Student: The target is a thioesterase from an archaeon, and the binder is a nanobody. What surface does it cover?

Tutor: A face of neighbouring β-strands, the loops beside them and the very end of the target's chain. It mixes acidic and basic side chains with greasy patches, so a binder needs both charge partners and hydrophobic cover.

Student: Here are the two chains, each numbered sequentially from its first residue.

Target: MPEHKSTVELQLRYGDMDTLGHVNNAVYLTYFELGRIDLLKKHDLLNNLDEINFVIARAEIDYRKAITLFSNPVLETYIGKTGNTSVSFEHVIYEKGSGDIYCEGRTVAVFLRNGKKENVPDAIRAISNGHAGAML

Starting binder: EVQLVESGGGLVQPGGSLRLSCVGSGRSLENYYMGWYRQAPGQEPEFLARIIGLDTIVYADSVKGRFTISRDLAKSTVYLQMDYLKPEDTAVYYCNAQILRLRDDAWGQGTQVTVSS

Modelled complex:
């Protein structure tokens, strides 16, 4: 059964922290990348990376609560909106157990072929087609 | 813009059960982190449960194992099943819709739950 979301427990490093003891704002983008990679891996799409060519064209991050070395952050990544040539990856980082939200993010991937926009591959669309149903 | 209306509160004996419902209107609930809170008189609001991300559910330790959050997006409704109720659970229960991107939390008006013999 295909996984519709990625869940990754983040391992924090001293090098992630700024001088205030908080995860540096830019480091969050590297966490989001881990989530995208994990999602693709769960769908066995890492072997197709040469045929699945996209760039991140937009990143949006809303910082709600600082992550510190004492945090136990969990990153969830899933596909939200799918356009003709683009896919939005939705990201949320929350505290394990309490669910306190650290941040929400969106990274927009644009698919390319020979430098031109290309339709989202069927393999990528299949991930979002299995979204959770109306019942939970 | 989303409007939330709770129902299902009432008086129940210790050990009993209640199911709270929260009906949303105006917007689809799929883009909100839906949750439940409660507040007893003179106390700070207490987080109980939340559905976050795609389908992840988090519970406060105080209610884990006794309370179950669920949702039916087709009916625009979120539920809180409360089992093994105790007098300490007496409070006004609020449904909350937390909007992605830091704006526009919506709250219902609350429903009273009283656990007493």
């Amino acid at each position: 059964m295909p996984e519709h979301k990625s869940t990754v427990e983040l391992q924090l490093r001293y090098g992630d922290m700024d001088t205030l003891g908080h995860v540096n704002n830019a480091v969050y983008l590297t966490y989001f990348e881990l989530g995208r990679i994990d999602l693709l891996k769960k769908h066995d799409l890492l072997n197709n990376l040469d045929e699945i060519n996209f760039v991140i064209a937009r990143a949006e991050i809303d910082y709600r609560k600082a992550i510190t070395l004492f945090s136990n952050p969990v990153l969830e990544t899933y596909i939200g909106k799918t356009g003709n040539t683009s896919v939005s990856f939705e990201h949320v980082i929350y505290e394990k157990g309490s669910g306190d939200i650290y941040c929400e993010g969106r990274t927009v991937a644009v698919f390319l072929r020979n430098g031109k926009k290309e339709n989202v591959p069927d393999a990528i669309r299949a991930i979002s087609n299995g979204h959770a149903g109306a019942m939970l | 813009e989303v409007q939330l209306v709770e129902s299902g509160g009432g008086l129940v004996q210790p050990g009993g059960s209640l199911r709270l419902s929260c009906v949303g209107s105006g917007r689809s609930l799929e883009n909100y982190y839906m949750g439940w809170y409660r507040q007893a008189p003179g106390q700070e609001p207490e987080f109980l449960a939340r559905i976050i991300g795609l389908d992840t559910i988090v519970y406060a330790d105080s209610v884990k194992g006794r309370f179950t959050i669920s949702r039916d997006l087709a009916k625009s409704t979120v539920y809180l099943q409360m089992d093994y109720l105790k007098p300490e659970d007496t409070a006004v229960y609020y449904c909350n819709a937390q909007i992605l991107r830091l704006r526009d939390d919506a709250w219902g008006q609350g429903t009273q739950v009283t656990v007493s013999s």

Tutor: Keep in mind that nobody has made or tested any of these binders; the structures and the effects on binding are all computed predictions. The starting design is our first incumbent. Its CDR1 and CDR2 lie over target V92, Y94, I101 and the chain end, while CDR3 runs along R64 and the acids near it.

Student: First mutant: Q to Y at position 98, in CDR3. Does it compromise recognition of the target?

Tutor: No, predicted recognition improves, and Y98 is carried forward. Q98 rests against target R64 alone, whereas Y98 covers R64, I101 and E104. The likely reason is size: a broad aromatic ring can cover more surface. There is a cost, since the binder's Y33 loses its hydrogen bond to E104.

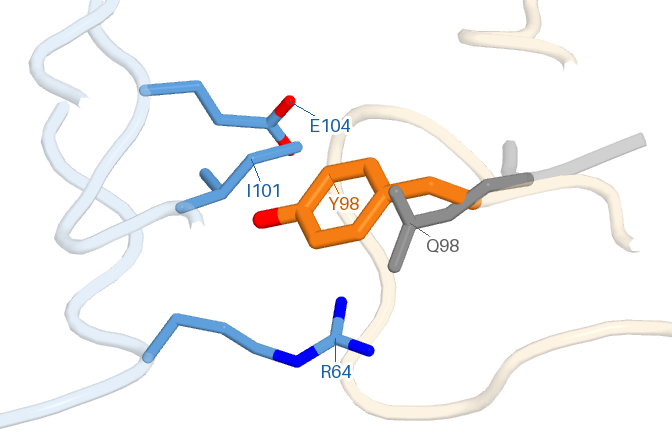
Q98Y seen close up, with the old side chain in gray, the new one in orange and target residues R64, I101 and E104 in blue. Dashes in these pictures mark polar contacts in a single prediction; only those that persist from model to model count as bonds in the text.

Student: Next, L to M at position 54, in CDR2. Tell me plainly whether it helps or harms binding.

Tutor: It harms, by prediction, so L54 stays. Yet M54 keeps everything L54 had: contact with target H4, Y78, H131 and M135, and a backbone hydrogen bond to E76. Elsewhere, the binder's R101 loses a backbone hydrogen bond to E104. The contacts at position 54 don't explain the result.

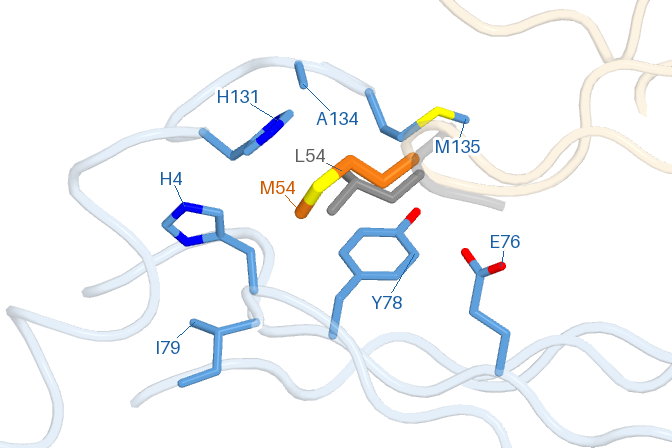
L54M in close-up, with target residues including H4, E76, Y78, H131 and M135.

Student: Now a triple mutant: G to S at position 53, L to M at 54 again, and I to N at 99 in CDR3. Is it an improvement or a regression over the incumbent?

Tutor: An improvement, by prediction, and all three substitutions are kept. G53 only grazes the target, while S53 hydrogen-bonds to E76, probably because serine brings a hydroxyl where glycine has no side chain. M54 now sits against L136. N99 has no lasting contact, and I99 had little more than a brush with E104. Y33 regains E104, though D55 gives up its salt bridge with K5.

Student: So methionine is fine after all?

Tutor: In this company, yes. The three arrive together, so none can claim the gain.

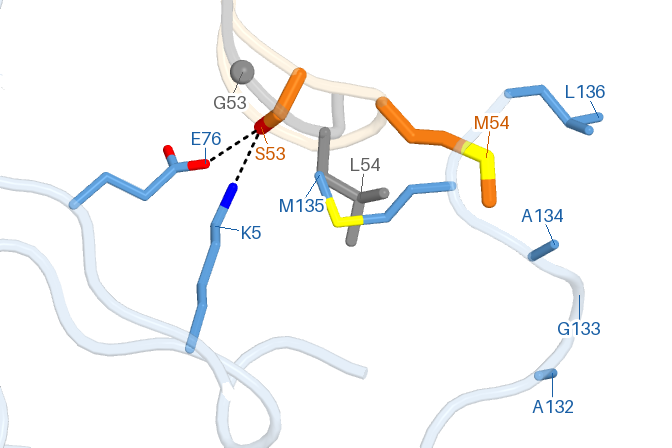
G53S and L54M in close-up, the old binder laid onto the new pose, with target residues including E76, M135 and L136.

Student: Another triple: N to L at 31 and Y to F at 33, both in CDR1, plus Y to L at 98. Does it compromise recognition?

Tutor: No, predicted recognition is essentially unaffected. With no gain, the incumbent stands. F33 still lies against V92, I101 and E104 but loses the hydrogen bond to E104. L98 stays on R64, without Y98's hydrogen bond, and reaches I101. Position 31 has no steady contact either way. Perhaps the added greasy contact offsets the lost polar bonds, which include R50's salt bridge with D100.

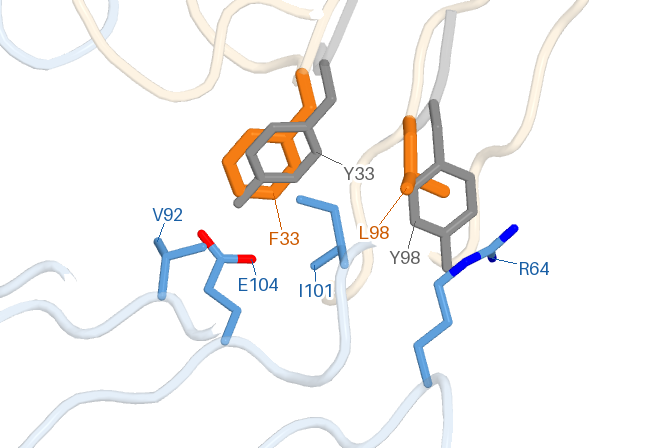
Y33F and Y98L in close-up, with target residues R64, V92, I101 and E104.

Student: Take Y to M at 33, R to N at 50 and T to K at 56, the last two in CDR2. Helps or harms?

Tutor: Harms, and the predicted drop is large. None of the three is retained. In the incumbent, Y33 bonds to E104, R50 pairs with D100 and its side chain bonds to the backbone of S98 and G99, and T56 hydrogen-bonds to K5 and E76. The mutant's modelled placement is too uncertain to read new contacts from. One plausible factor is that asparagine lacks arginine's positive charge, but nothing here separates the three.

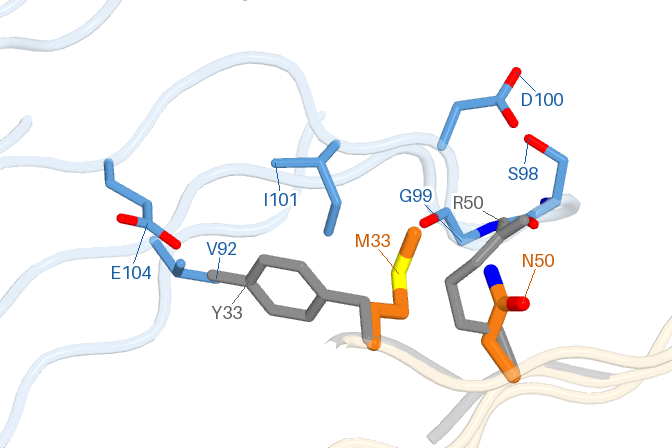
Y33M and R50N in close-up, the variant laid onto the earlier design's pose, with target residues including D100, I101 and E104.

Student: A lone substitution now: I to L at position 52, in CDR2. Improvement or regression?

Tutor: A regression, by prediction, so I52 remains. I52 touches Y94 and G99; L52 keeps Y94 but trades G99 for I101. Neighbours suffer too, with D55 losing its contacts with H4 and its backbone hydrogen bond to K5. Leucine is equally greasy but branches differently, so side-chain shape may matter in this spot.

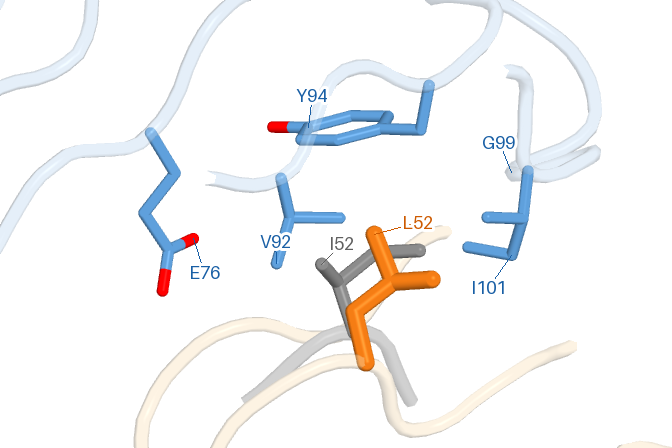
I52L in close-up, with target residues including Y94, G99 and I101.

Student: Then V to I at 58 and Y to F at 59, both in CDR2, with L to I at 100 in CDR3. Does this compromise recognition?

Tutor: Yes, recognition is predicted to be badly compromised, and the incumbent is unchanged. The local contacts hardly hint at it. I58 touches Y94, S98 and G99 just as V58 does, and F59 grazes G97 as Y59 does. I100 keeps D62, R64 and E104, losing only C103. The contacts leave so large a fall unexplained, and the culprit can't be singled out.

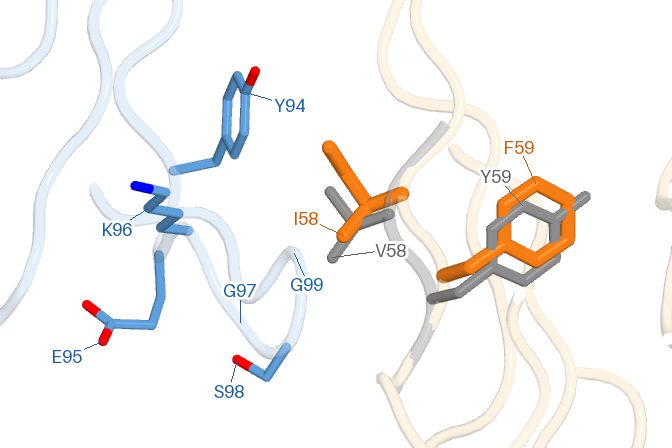
V58I and Y59F in close-up, with target residues including Y94, G97, S98 and G99.

Student: What about R to E at position 50, by itself? Tell me plainly.

Tutor: It harms, with a large predicted loss, and R50 stays. R50 forms a salt bridge with target D100, and its side chain bonds to the backbone of S98 and G99. Glutamate reverses the charge, so it would probably repel D100 instead of pairing with it. The model finds no dependable placement for this mutant.

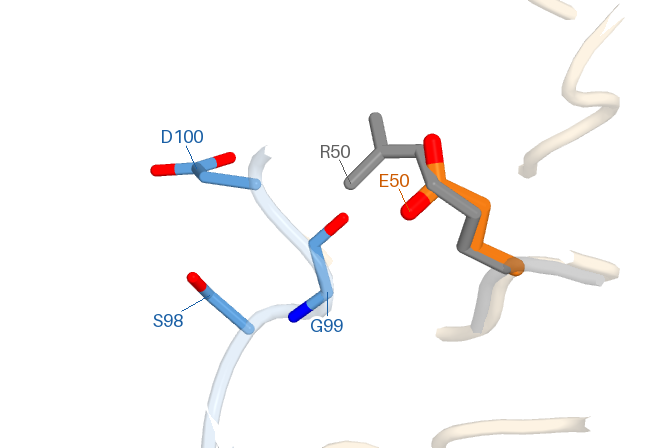
R50E in close-up, the variant laid onto the earlier design's pose, with target residues S98, G99 and D100.

Student: Y to F at 33 again, this time alone. Is that an improvement or a regression?

Tutor: A regression, and a large one by prediction; Y33 is kept. F33 preserves the contacts with V92, I101 and E104, but phenylalanine has no hydroxyl, so the hydrogen bond to E104 goes.

Student: Is that the whole reason?

Tutor: Probably not. The earlier triple mutant lost the same bond and held level, so what surrounds position 33 seems to matter too.

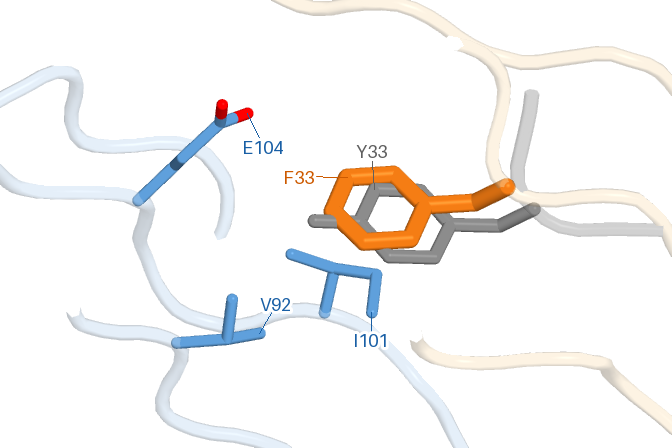
Y33F in close-up, with target residues V92, I101 and E104.

Student: V to K at position 58, alone. Does it compromise recognition?

Tutor: Yes, severely, according to the prediction, and V58 survives. V58 is a compact greasy side chain resting on Y94, S98 and G99. Lysine is longer and charged, which probably suits that snug contact poorly. No trustworthy pose emerges, so its new contacts can't be described.

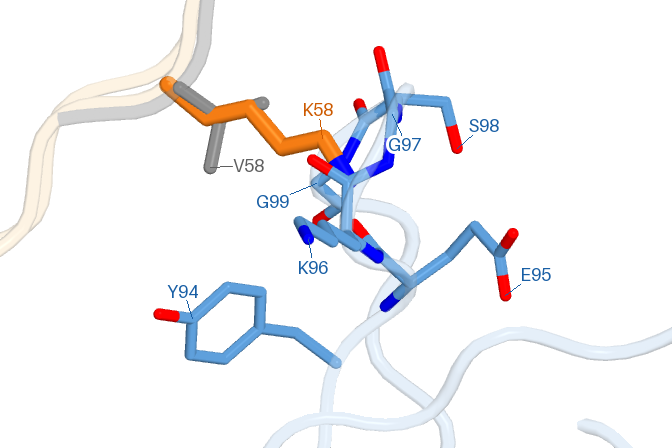
V58K in close-up, the variant laid onto the earlier design's pose, with target residues including Y94, S98 and G99.

Student: D to G at position 105, late in CDR3. Helps or harms?

Tutor: Harms, again with a large predicted loss, so D105 stays. D105 makes a salt bridge with target R64, and glycine, having no side chain, can't replace it. Y98 also comes away from R64 in this mutant. Losing the charge partner is the likeliest reason, even though D55 regains its salt bridge with K5.

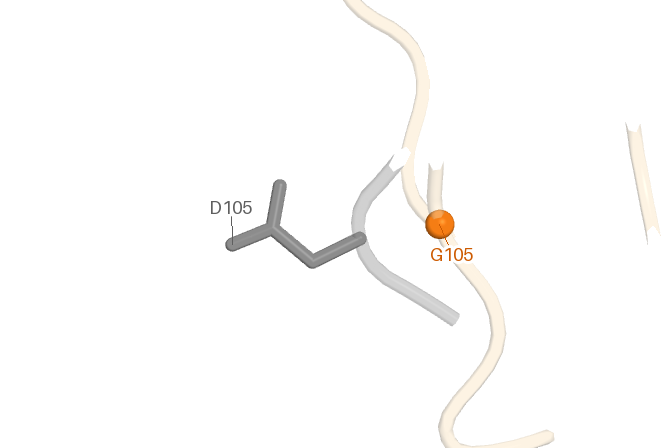
D105G in close-up, the old binder laid onto the new pose, with no target residue near enough to be drawn.

Student: Y to Q at 98, which restores the starting residue. Improvement or regression?

Tutor: An improvement, by prediction, and Q98 is carried forward. Y98 had been both hydrogen-bonded to R64 and resting on it; Q98 keeps just the hydrogen bond. Meanwhile R50 and L100 gain contact with I101.

Student: But tyrosine won at this position before.

Tutor: Against a different background, without S53, M54 and N99. Y98 had also lost its contacts with I101 and E104 by now, so there was probably less for a large ring to offer.

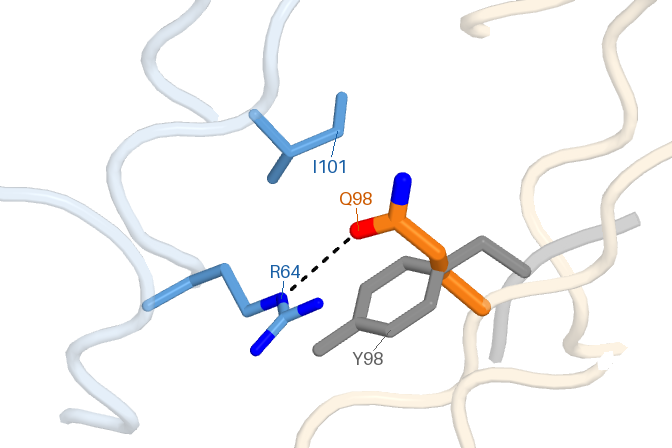
Y98Q in close-up, with target residues R64 and I101.

Student: V to L at 58, Y to D at 59 and L to P at 100, together. Does that compromise recognition?

Tutor: Yes, and the predicted damage is large, so all three are dropped. V58 covers Y94, S98 and G99, while L100 covers D62, R64, I101, C103 and E104. Proline stiffens a chain and may disturb the CDR3 loop, but the model can't place this mutant reliably, and the three effects can't be separated.

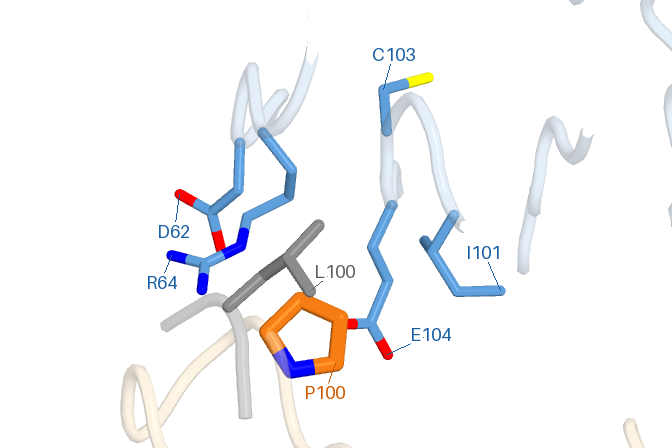
L100P in close-up, with target residues D62, R64, I101, C103 and E104.

Student: E to M at 30 in CDR1, R to K at 50 and D to E at 55 in CDR2. Helps or harms?

Tutor: Harms, by prediction, and the incumbent holds. M30 gains contact with A134, which E30 lacked. K50 keeps a positive charge but only touches G99, without R50's salt bridge to D100 or its contact with I101. E55 exchanges D55's hydrogen bond to H4 for a backbone one to K5. The lost R50 contacts may outweigh the gains, though no single substitution can be blamed.

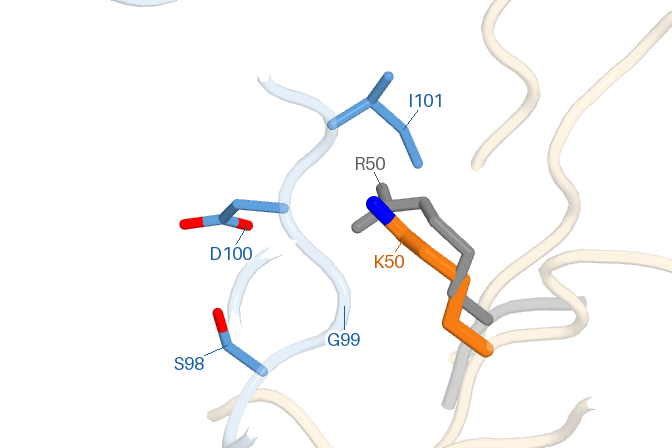
R50K in close-up, with target residues S98, G99, D100 and I101.

Student: N to H at 31, D to Y at 55 and Y to G at 59. Improvement or regression?

Tutor: An improvement, by prediction, and all three are adopted. The clearest change is at 55: D55 bonds to H4 and touches K5, whereas Y55 spreads over H4, K5, Y78 and A134, with a backbone hydrogen bond to K5. An aromatic ring's larger surface is a likely contributor. H31 makes no steady contact, and G59 grazes G97 as Y59 did. Credit still belongs to the group. R50 loses its salt bridge with D100 here, so that bond isn't indispensable.

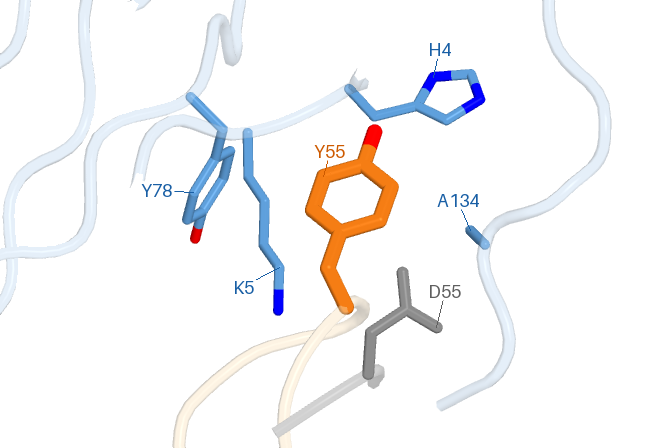
D55Y in close-up, with target residues H4, K5, Y78 and A134.

Student: M to T at position 54, alone. Does it compromise recognition?

Tutor: Yes, badly, by prediction, and M54 stays. M54 lies on Y78 and A134, and its backbone pairs with that of M135 and L136. T54 loses all of this and touches H131 instead, while the whole binder shifts. Threonine is shorter and more polar, so it probably anchors this greasy spot less well.

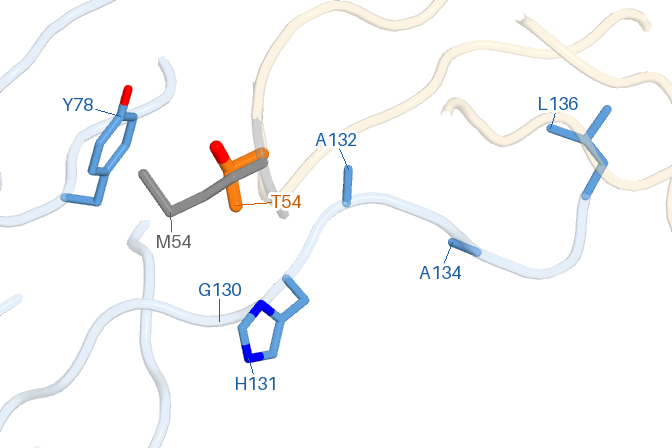
M54T in close-up, with target residues including Y78, H131, A134 and L136.

Student: Which design finishes as the overall best?

Tutor: The N31H, D55Y and Y59G mutant, which also carries S53, M54, Q98 and N99. It is predicted to bind far better than the start.

Final binder: EVQLVESGGGLVQPGGSLRLSCVGSGRSLEHYYMGWYRQAPGQEPEFLARIISMYTIVGADSVKGRFTISRDLAKSTVYLQMDYLKPEDTAVYYCNAQNLRLRDDAWGQGTQVTVSS

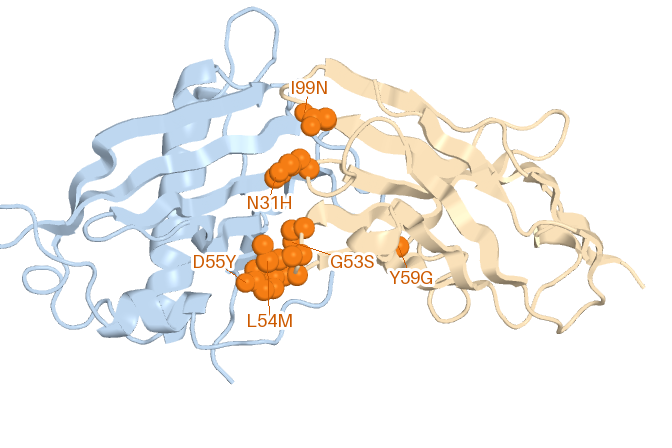
The whole final complex, target in pale blue and binder in pale orange, with side chains that differ from the start shown as orange spheres.

Student: So what does this target want from a binder?

Tutor: The predictions favor a greasy centre ringed by matched charges and hydrogen bonds. In CDR1, they favor tyrosine at 33, against V92, I101 and E104; phenylalanine fails alone but holds level in company. In CDR2, arginine suits position 50, near the 98 to 101 loop. Glutamate there is clearly disfavored, while lysine and asparagine appear only in losing groups. Isoleucine is preferred to leucine at 52, and compact valine to lysine at 58.

Student: And the chain end?

Tutor: Methionine at 54 is favored over threonine, though its advantage over leucine depends on its neighbours. Serine at 53, near E76, and a broad aromatic at 55, over H4, K5, Y78 and A134, look promising, but both arrived in groups.

Student: And CDR3?

Tutor: Keep an acid at 105 for R64. Leucine at 100 covers much of the surface, and its replacements appear only in losing groups. R101 pairs with E60 and D62 in the final model, but it was never varied. Position 98 can favor tyrosine or glutamine, depending on the background. Above all, avoid placing an acid near D100, a long charged chain at 58, or anything that strips R64 of its partner, and recheck old choices whenever the surroundings change.